Researcher: A lysine in one of the target's loops lies between the antibody's two chains, touched by both. The target is a DUF1971 domain-containing protein from Alphaproteobacteria, possibly one domain of it, and the binder is an Fv.

Target: MPRWPEGLVAYRRSPEFTEDTIPGGLLKAHATKPGVWAKLHVLAGSLRFRDLQNGEELLLSEGVHPQIFPASLHEVEPCGPIRFFVEFYKPQ

Starting design: VH: DVQLQESGPGLVKPSQSLSLTCSVTGYSISSGAAWSWIRQFPGNKLEWMGYISVTGRINFNPSLKSRFSITRDTSKNQFFLKLNSVTTEDTATYYCTRVSEYTGAIDFWGQGTSVTVSS VL: DIQLTQTTSSLSASLGDRVTISCRASQDAFEFLNWYQQKPDGTVKLLIYYADNLASGVPSRFTASGSGRDYSLAISNLEQEDIATYFCQQDFSQTTTFGGGTKLEIK

Modeller: That lysine is the target's K28, numbering sequentially along each chain rather than by an antibody scheme. Every structure and binding effect here is computed, not measured.

Researcher: What comes of heavy-chain R57N in CDR-H2 together with light-chain D91N in CDR-L3?

Modeller: The pair is expected to hurt. Heavy-chain R57 lies against the target's L27 and forms a salt bridge with E77, while light-chain D91 pairs with the target's K28. The mutant cannot be placed reliably. Removing these charges is a plausible cause, though neither change is isolated. The starting design remains the incumbent.

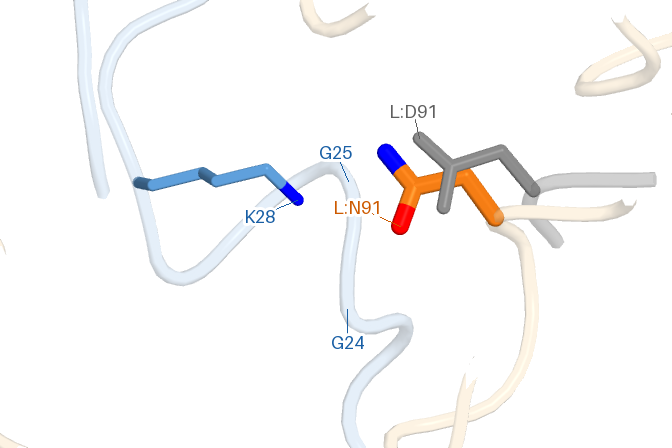
Light-chain D91N near the target's G24, G25 and K28, with the old side chain gray, the new one orange and target residues blue. In every panel, a dashed line is a polar contact in that particular model; the description keeps to bonds found in a majority of the models.

Researcher: And light-chain N53V, in CDR-L2?

Modeller: The modelled interface improves. Asparagine rests on the target's P34, whereas valine rests on K33. A small nonpolar group probably suits the hydrocarbon stem of that lysine. This mutant becomes the incumbent.

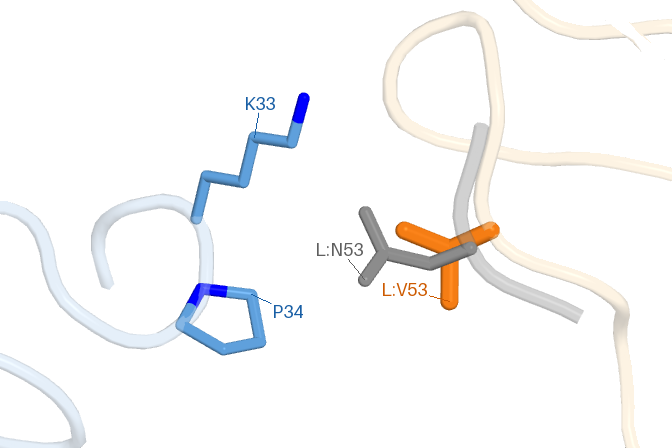
Light-chain N53V beside the target's K33 and P34.

Researcher: How about heavy-chain Y102F in CDR-H3 with light-chain D28N in CDR-L1?

Modeller: Together they are expected to hurt badly. In the incumbent, heavy-chain Y102 leans on the target's L73, and light-chain D28 has no stable partner. The mutant has no dependable binding geometry, so the contacts cannot say whether the lost hydroxyl or the lost charge matters. Both changes are dropped.

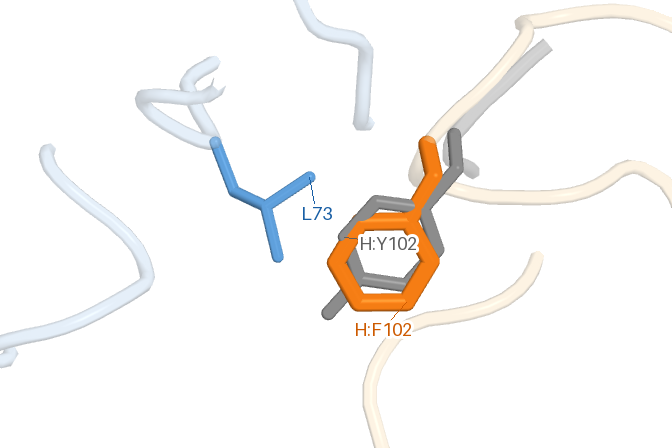
Heavy-chain Y102F beside the target's L73.

Researcher: What does light-chain Q94R do in CDR-L3?

Modeller: It is expected to help, and it is kept. Glutamine hydrogen-bonds to the backbone of the target's I22 and touches L27. Arginine packs against both and reaches the backbone of E19 and D20, so length and positive charge seem to suit this acidic loop. Heavy-chain Y51 also gains packing on the target's G24. The gain comes despite light-chain D91 losing its bridge to K28 and light-chain F92 leaving P23.

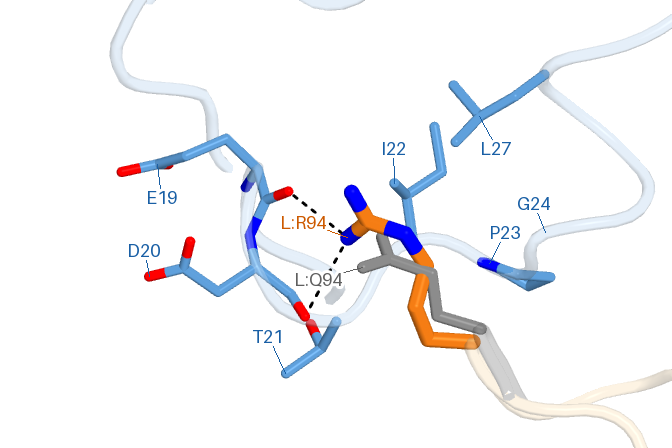
Light-chain Q94R along the target's E19 to G24 and L27.

Researcher: Suppose heavy-chain G32V, in CDR-H1, comes with light-chain Y50F, in CDR-L2.

Modeller: The modelled interface improves, and both are carried forward. Heavy-chain G32 grazes the target's A29, and valine only brushes A29 and L73. Light-chain Y50 hydrogen-bonds to the backbone of the target's A31 and covers T32 and K33. Phenylalanine gives up that bond but extends its packing to P34, and its backbone bonds to K33. The ring may sit better, but the credit cannot be divided between the changes.

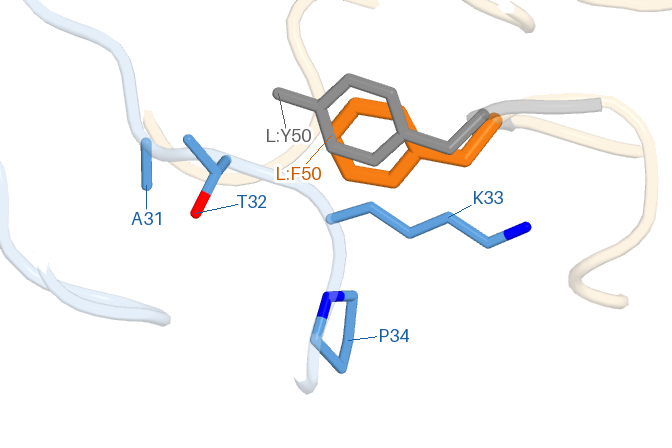
Light-chain Y50F against the target's A31, T32, K33 and P34.

Researcher: What about light-chain A29I and E31D, both in CDR-L1?

Modeller: The modelled interface deteriorates sharply, so the incumbent stays. Neither alanine nor isoleucine holds a target contact, and aspartate keeps glutamate's salt bridge with the target's R12. Elsewhere, light-chain D91 regains K28, but heavy-chain Y51 and E101 lose packing on the target's G24 and A29 respectively. A bulkier residue or a shorter acid might shift the fit, though the local contacts do not explain so large a loss.

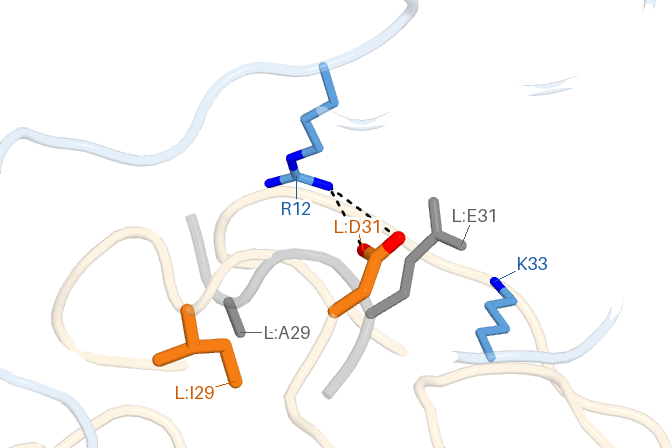
Light-chain E31D and A29I with the target's R12 and K33.

Researcher: And returning to glutamine with light-chain R94Q?

Modeller: That is expected to hurt a great deal, and arginine stays. Glutamine bonds to the backbone of the target's I22 but gives up E19 and L27. Heavy-chain Y51 loses packing on G24, and heavy-chain R57 on E77. Light-chain D91 recovers its bridge to K28, evidently without compensating. The reversal supports the idea that arginine's reach matters.

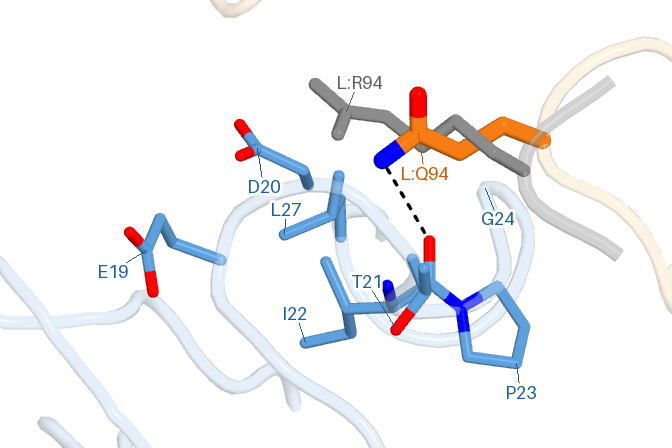
Light-chain R94Q along the target's E19 to G24 and L27.

Researcher: How does heavy-chain A34S in CDR-H1 fare with light-chain F92W in CDR-L3?

Modeller: The modelled interface deteriorates markedly. Heavy-chain A34 packs against the target's K28, which serine scarcely reaches. Light-chain F92 sits on the target's P15 and F17, while tryptophan keeps F17 and trades P15 for S14 and P23. Heavy-chain Y51 again loses packing on G24. Either the added polarity or the larger ring could be responsible, and neither is kept.

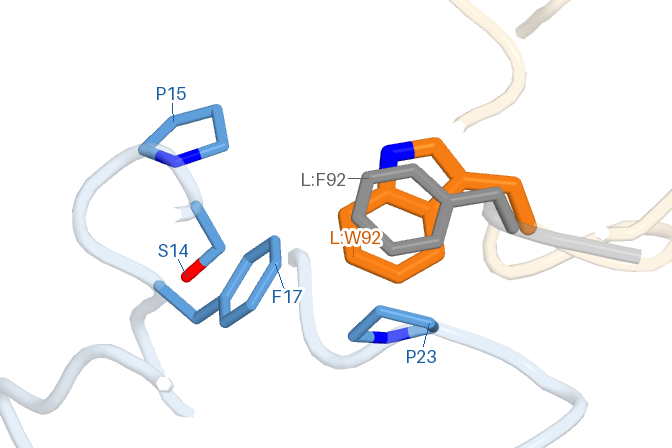
Light-chain F92W among the target's S14, P15, F17 and P23.

Researcher: What about light-chain F92Y alone?

Modeller: It is expected to hurt severely and is discarded. Phenylalanine's seat on the target's P15 and F17 is nonpolar, and with tyrosine no trustworthy arrangement emerges. Perhaps the hydroxyl lacks room or a partner there.

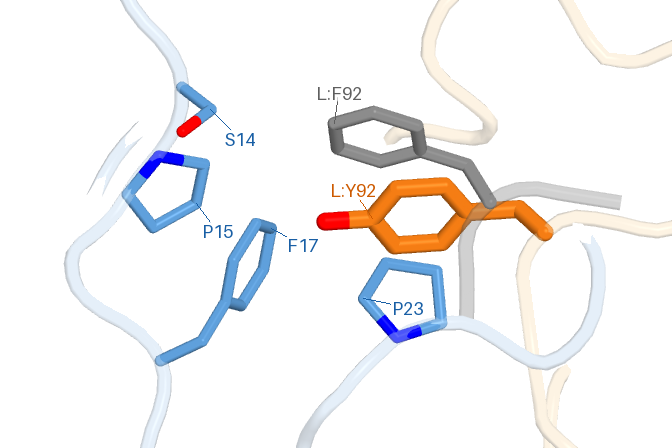
Light-chain F92Y near the target's S14, P15, F17 and P23.

Researcher: And the neighbouring position, light-chain S93F?

Modeller: The modelled interface deteriorates, leaving the incumbent in place. Serine's backbone hydrogen-bonds to that of the target's G24. Phenylalanine loses this bond and packs on the target's F17, while light-chain F92 leaves P15 and picks up the target's F88. Heavy-chain T55 gains a bond to E75, but heavy-chain Y51 loses packing on G24. The extra ring seems to rearrange a loop that already fits.

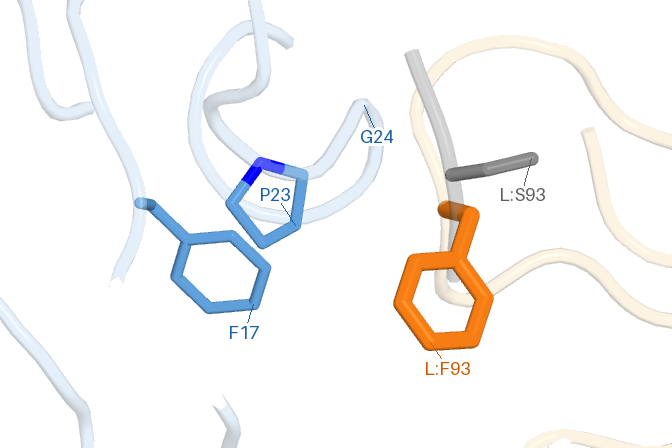
Light-chain S93F near the target's F17, P23 and G24.

Researcher: What happens with heavy-chain Y51I, in CDR-H2?

Modeller: This change is expected to hurt, so tyrosine stays. It packs on the target's G24 and K28 and hydrogen-bonds to the G24 backbone. Isoleucine, shorter and without a hydroxyl, retains only K28. Light-chain S93 loses its bond to G24 too, suggesting that the tyrosine helps both chains hold that spot.

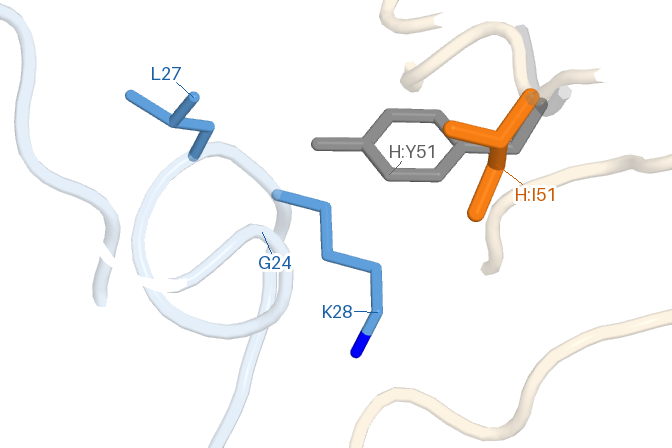
Heavy-chain Y51I beside the target's G24, L27 and K28.

Researcher: And light-chain F50I?

Modeller: The modelled interface deteriorates greatly, and the change is dropped. Phenylalanine spans the target's T32, K33 and P34, but isoleucine touches only K33 and lacks the backbone bond. Despite some new light-chain contacts, heavy-chain Y51, E101 and Y102 lose packing on the target's G24, A29 and L73 respectively. Since tyrosine also covers more of this loop, a broad ring appears to matter more than hydrophobicity alone.

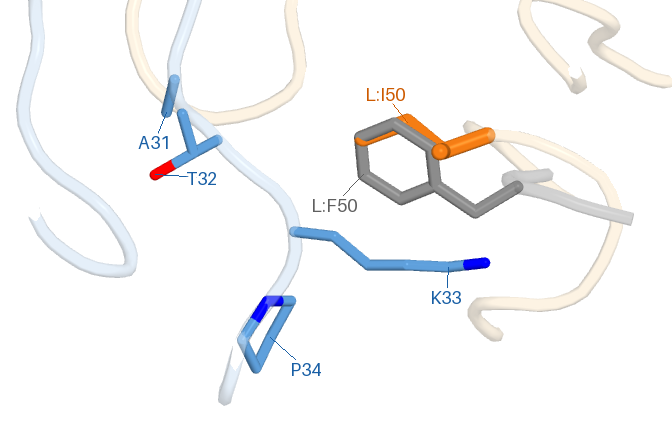
Light-chain F50I against the target's A31, T32, K33 and P34.

Researcher: What does heavy-chain A105G do in CDR-H3?

Modeller: It is expected to help, giving a new incumbent. Neither residue has a lasting target contact, so the effect is presumably indirect, perhaps through backbone freedom. Light-chain V53 gains packing on the target's K33 and P34, and light-chain R94 bonds to the I22 backbone, while light-chain F30 loses touch with R13.

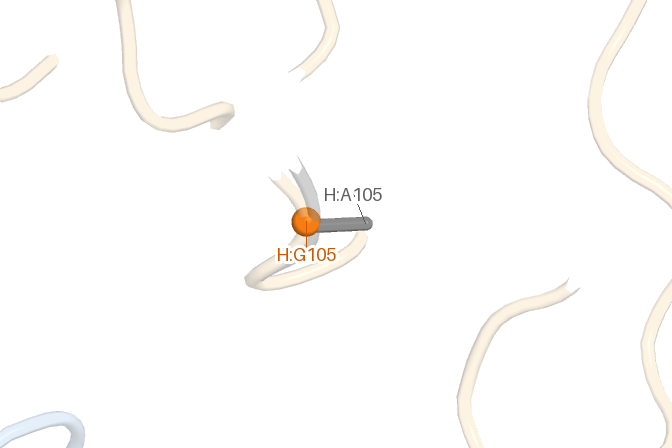
Heavy-chain A105G, with no target residue close enough to be drawn.

Researcher: And heavy-chain A34G?

Modeller: That is expected to hurt heavily, so alanine stays. Its methyl group rests on the target's K28, and glycine makes no steady contact. Heavy-chain Y51 abandons G24 for the backbone of the target's A29, and light-chain V53 loses P34. New bonds from heavy-chain T55 to E75 and heavy-chain G104 to K28 do not compensate. The methyl probably helps seat the lysine, consistent with serine's faint contact there.

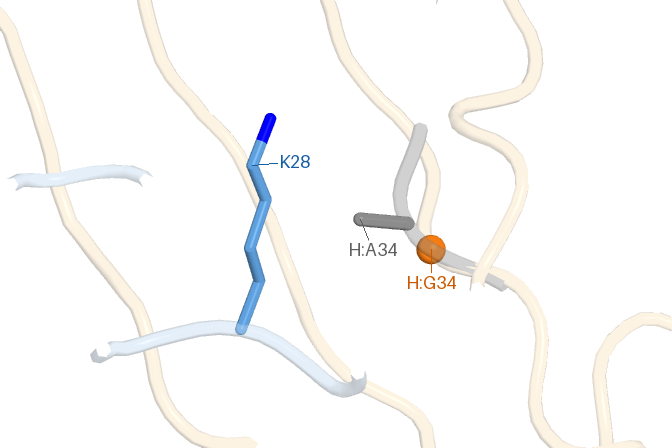
Heavy-chain A34G beside the target's K28.

Researcher: How does light-chain F92Y fare now that heavy-chain G105 is present?

Modeller: Again the modelled interface deteriorates sharply, and phenylalanine stays. This time tyrosine can be placed: it keeps the target's F17 but exchanges P15 for P23, as tryptophan does. Light-chain R94 gains a bond to the D20 backbone, while heavy-chain Y51 loses packing on G24. Enlarging the ring seems to displace it from P15.

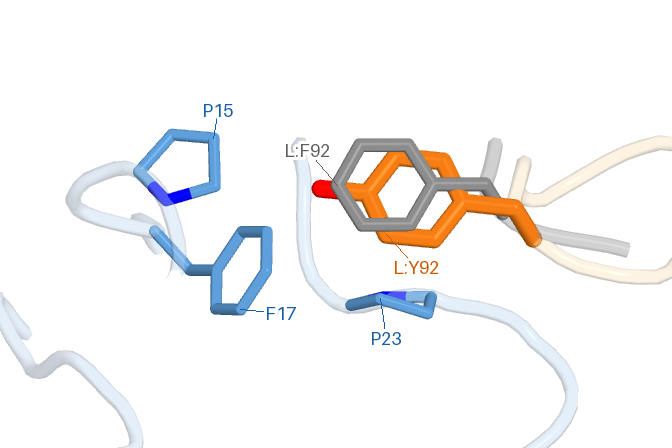
Light-chain F92Y among the target's P15, F17 and P23.

Researcher: Which design comes out best overall?

Modeller: The one carrying heavy-chain G32V and A105G with light-chain Y50F, N53V and Q94R. Its interface is confidently modelled, and it is predicted to be far better than the start.

Its sequence: VH: DVQLQESGPGLVKPSQSLSLTCSVTGYSISSVAAWSWIRQFPGNKLEWMGYISVTGRINFNPSLKSRFSITRDTSKNQFFLKLNSVTTEDTATYYCTRVSEYTGGIDFWGQGTSVTVSS VL: DIQLTQTTSSLSASLGDRVTISCRASQDAFEFLNWYQQKPDGTVKLLIYFADVLASGVPSRFTASGSGRDYSLAISNLEQEDIATYFCQQDFSRTTTFGGGTKLEIK

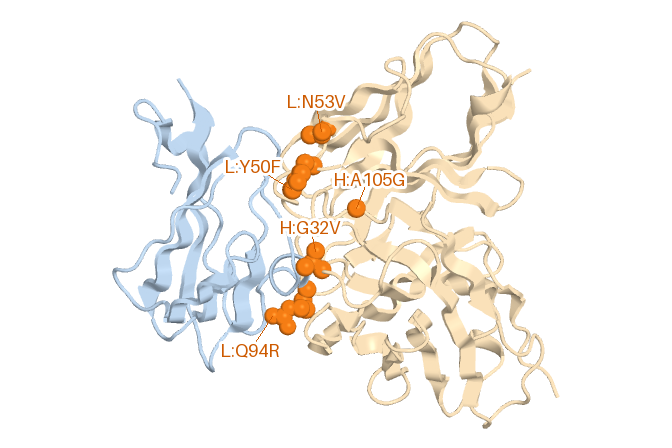
The whole final complex, with the target pale blue, the binder pale orange and side chains that differ from the start as orange spheres.

Researcher: So what does this target want from a binder?

Modeller: The predictions favor packing around the target's K28 from heavy-chain A34, Y51, S53 and V99, with the tyrosine also bonding to G24. They favor a long, positive light-chain R94 at the acidic loop, a light-chain F92 ring on P15 and F17, and a small light-chain S93 between them. The target's T32 to P34 stretch suits an aromatic at light-chain 50 and valine at light-chain 53. Glycine is favored at heavy-chain 105, away from the contact surface.

The best model also pairs light-chain D28 and E31 with the target's R12, light-chain E31 and D52 with K33, and heavy-chain R57 with E77, while heavy-chain E101 and Y102 cover L73. None of these is changed on its own, so their individual worth is less certain.

The predictions argue against enlarging light-chain 92 or 93, removing the rings at heavy-chain 51 or light-chain 50, and trimming heavy-chain 34 or light-chain 94. They also caution against trusting one salt bridge: light-chain D91 regains the target's K28 in several much poorer mutants, whereas heavy-chain Y51 repeatedly loses its packing on G24 as the modelled interface deteriorates.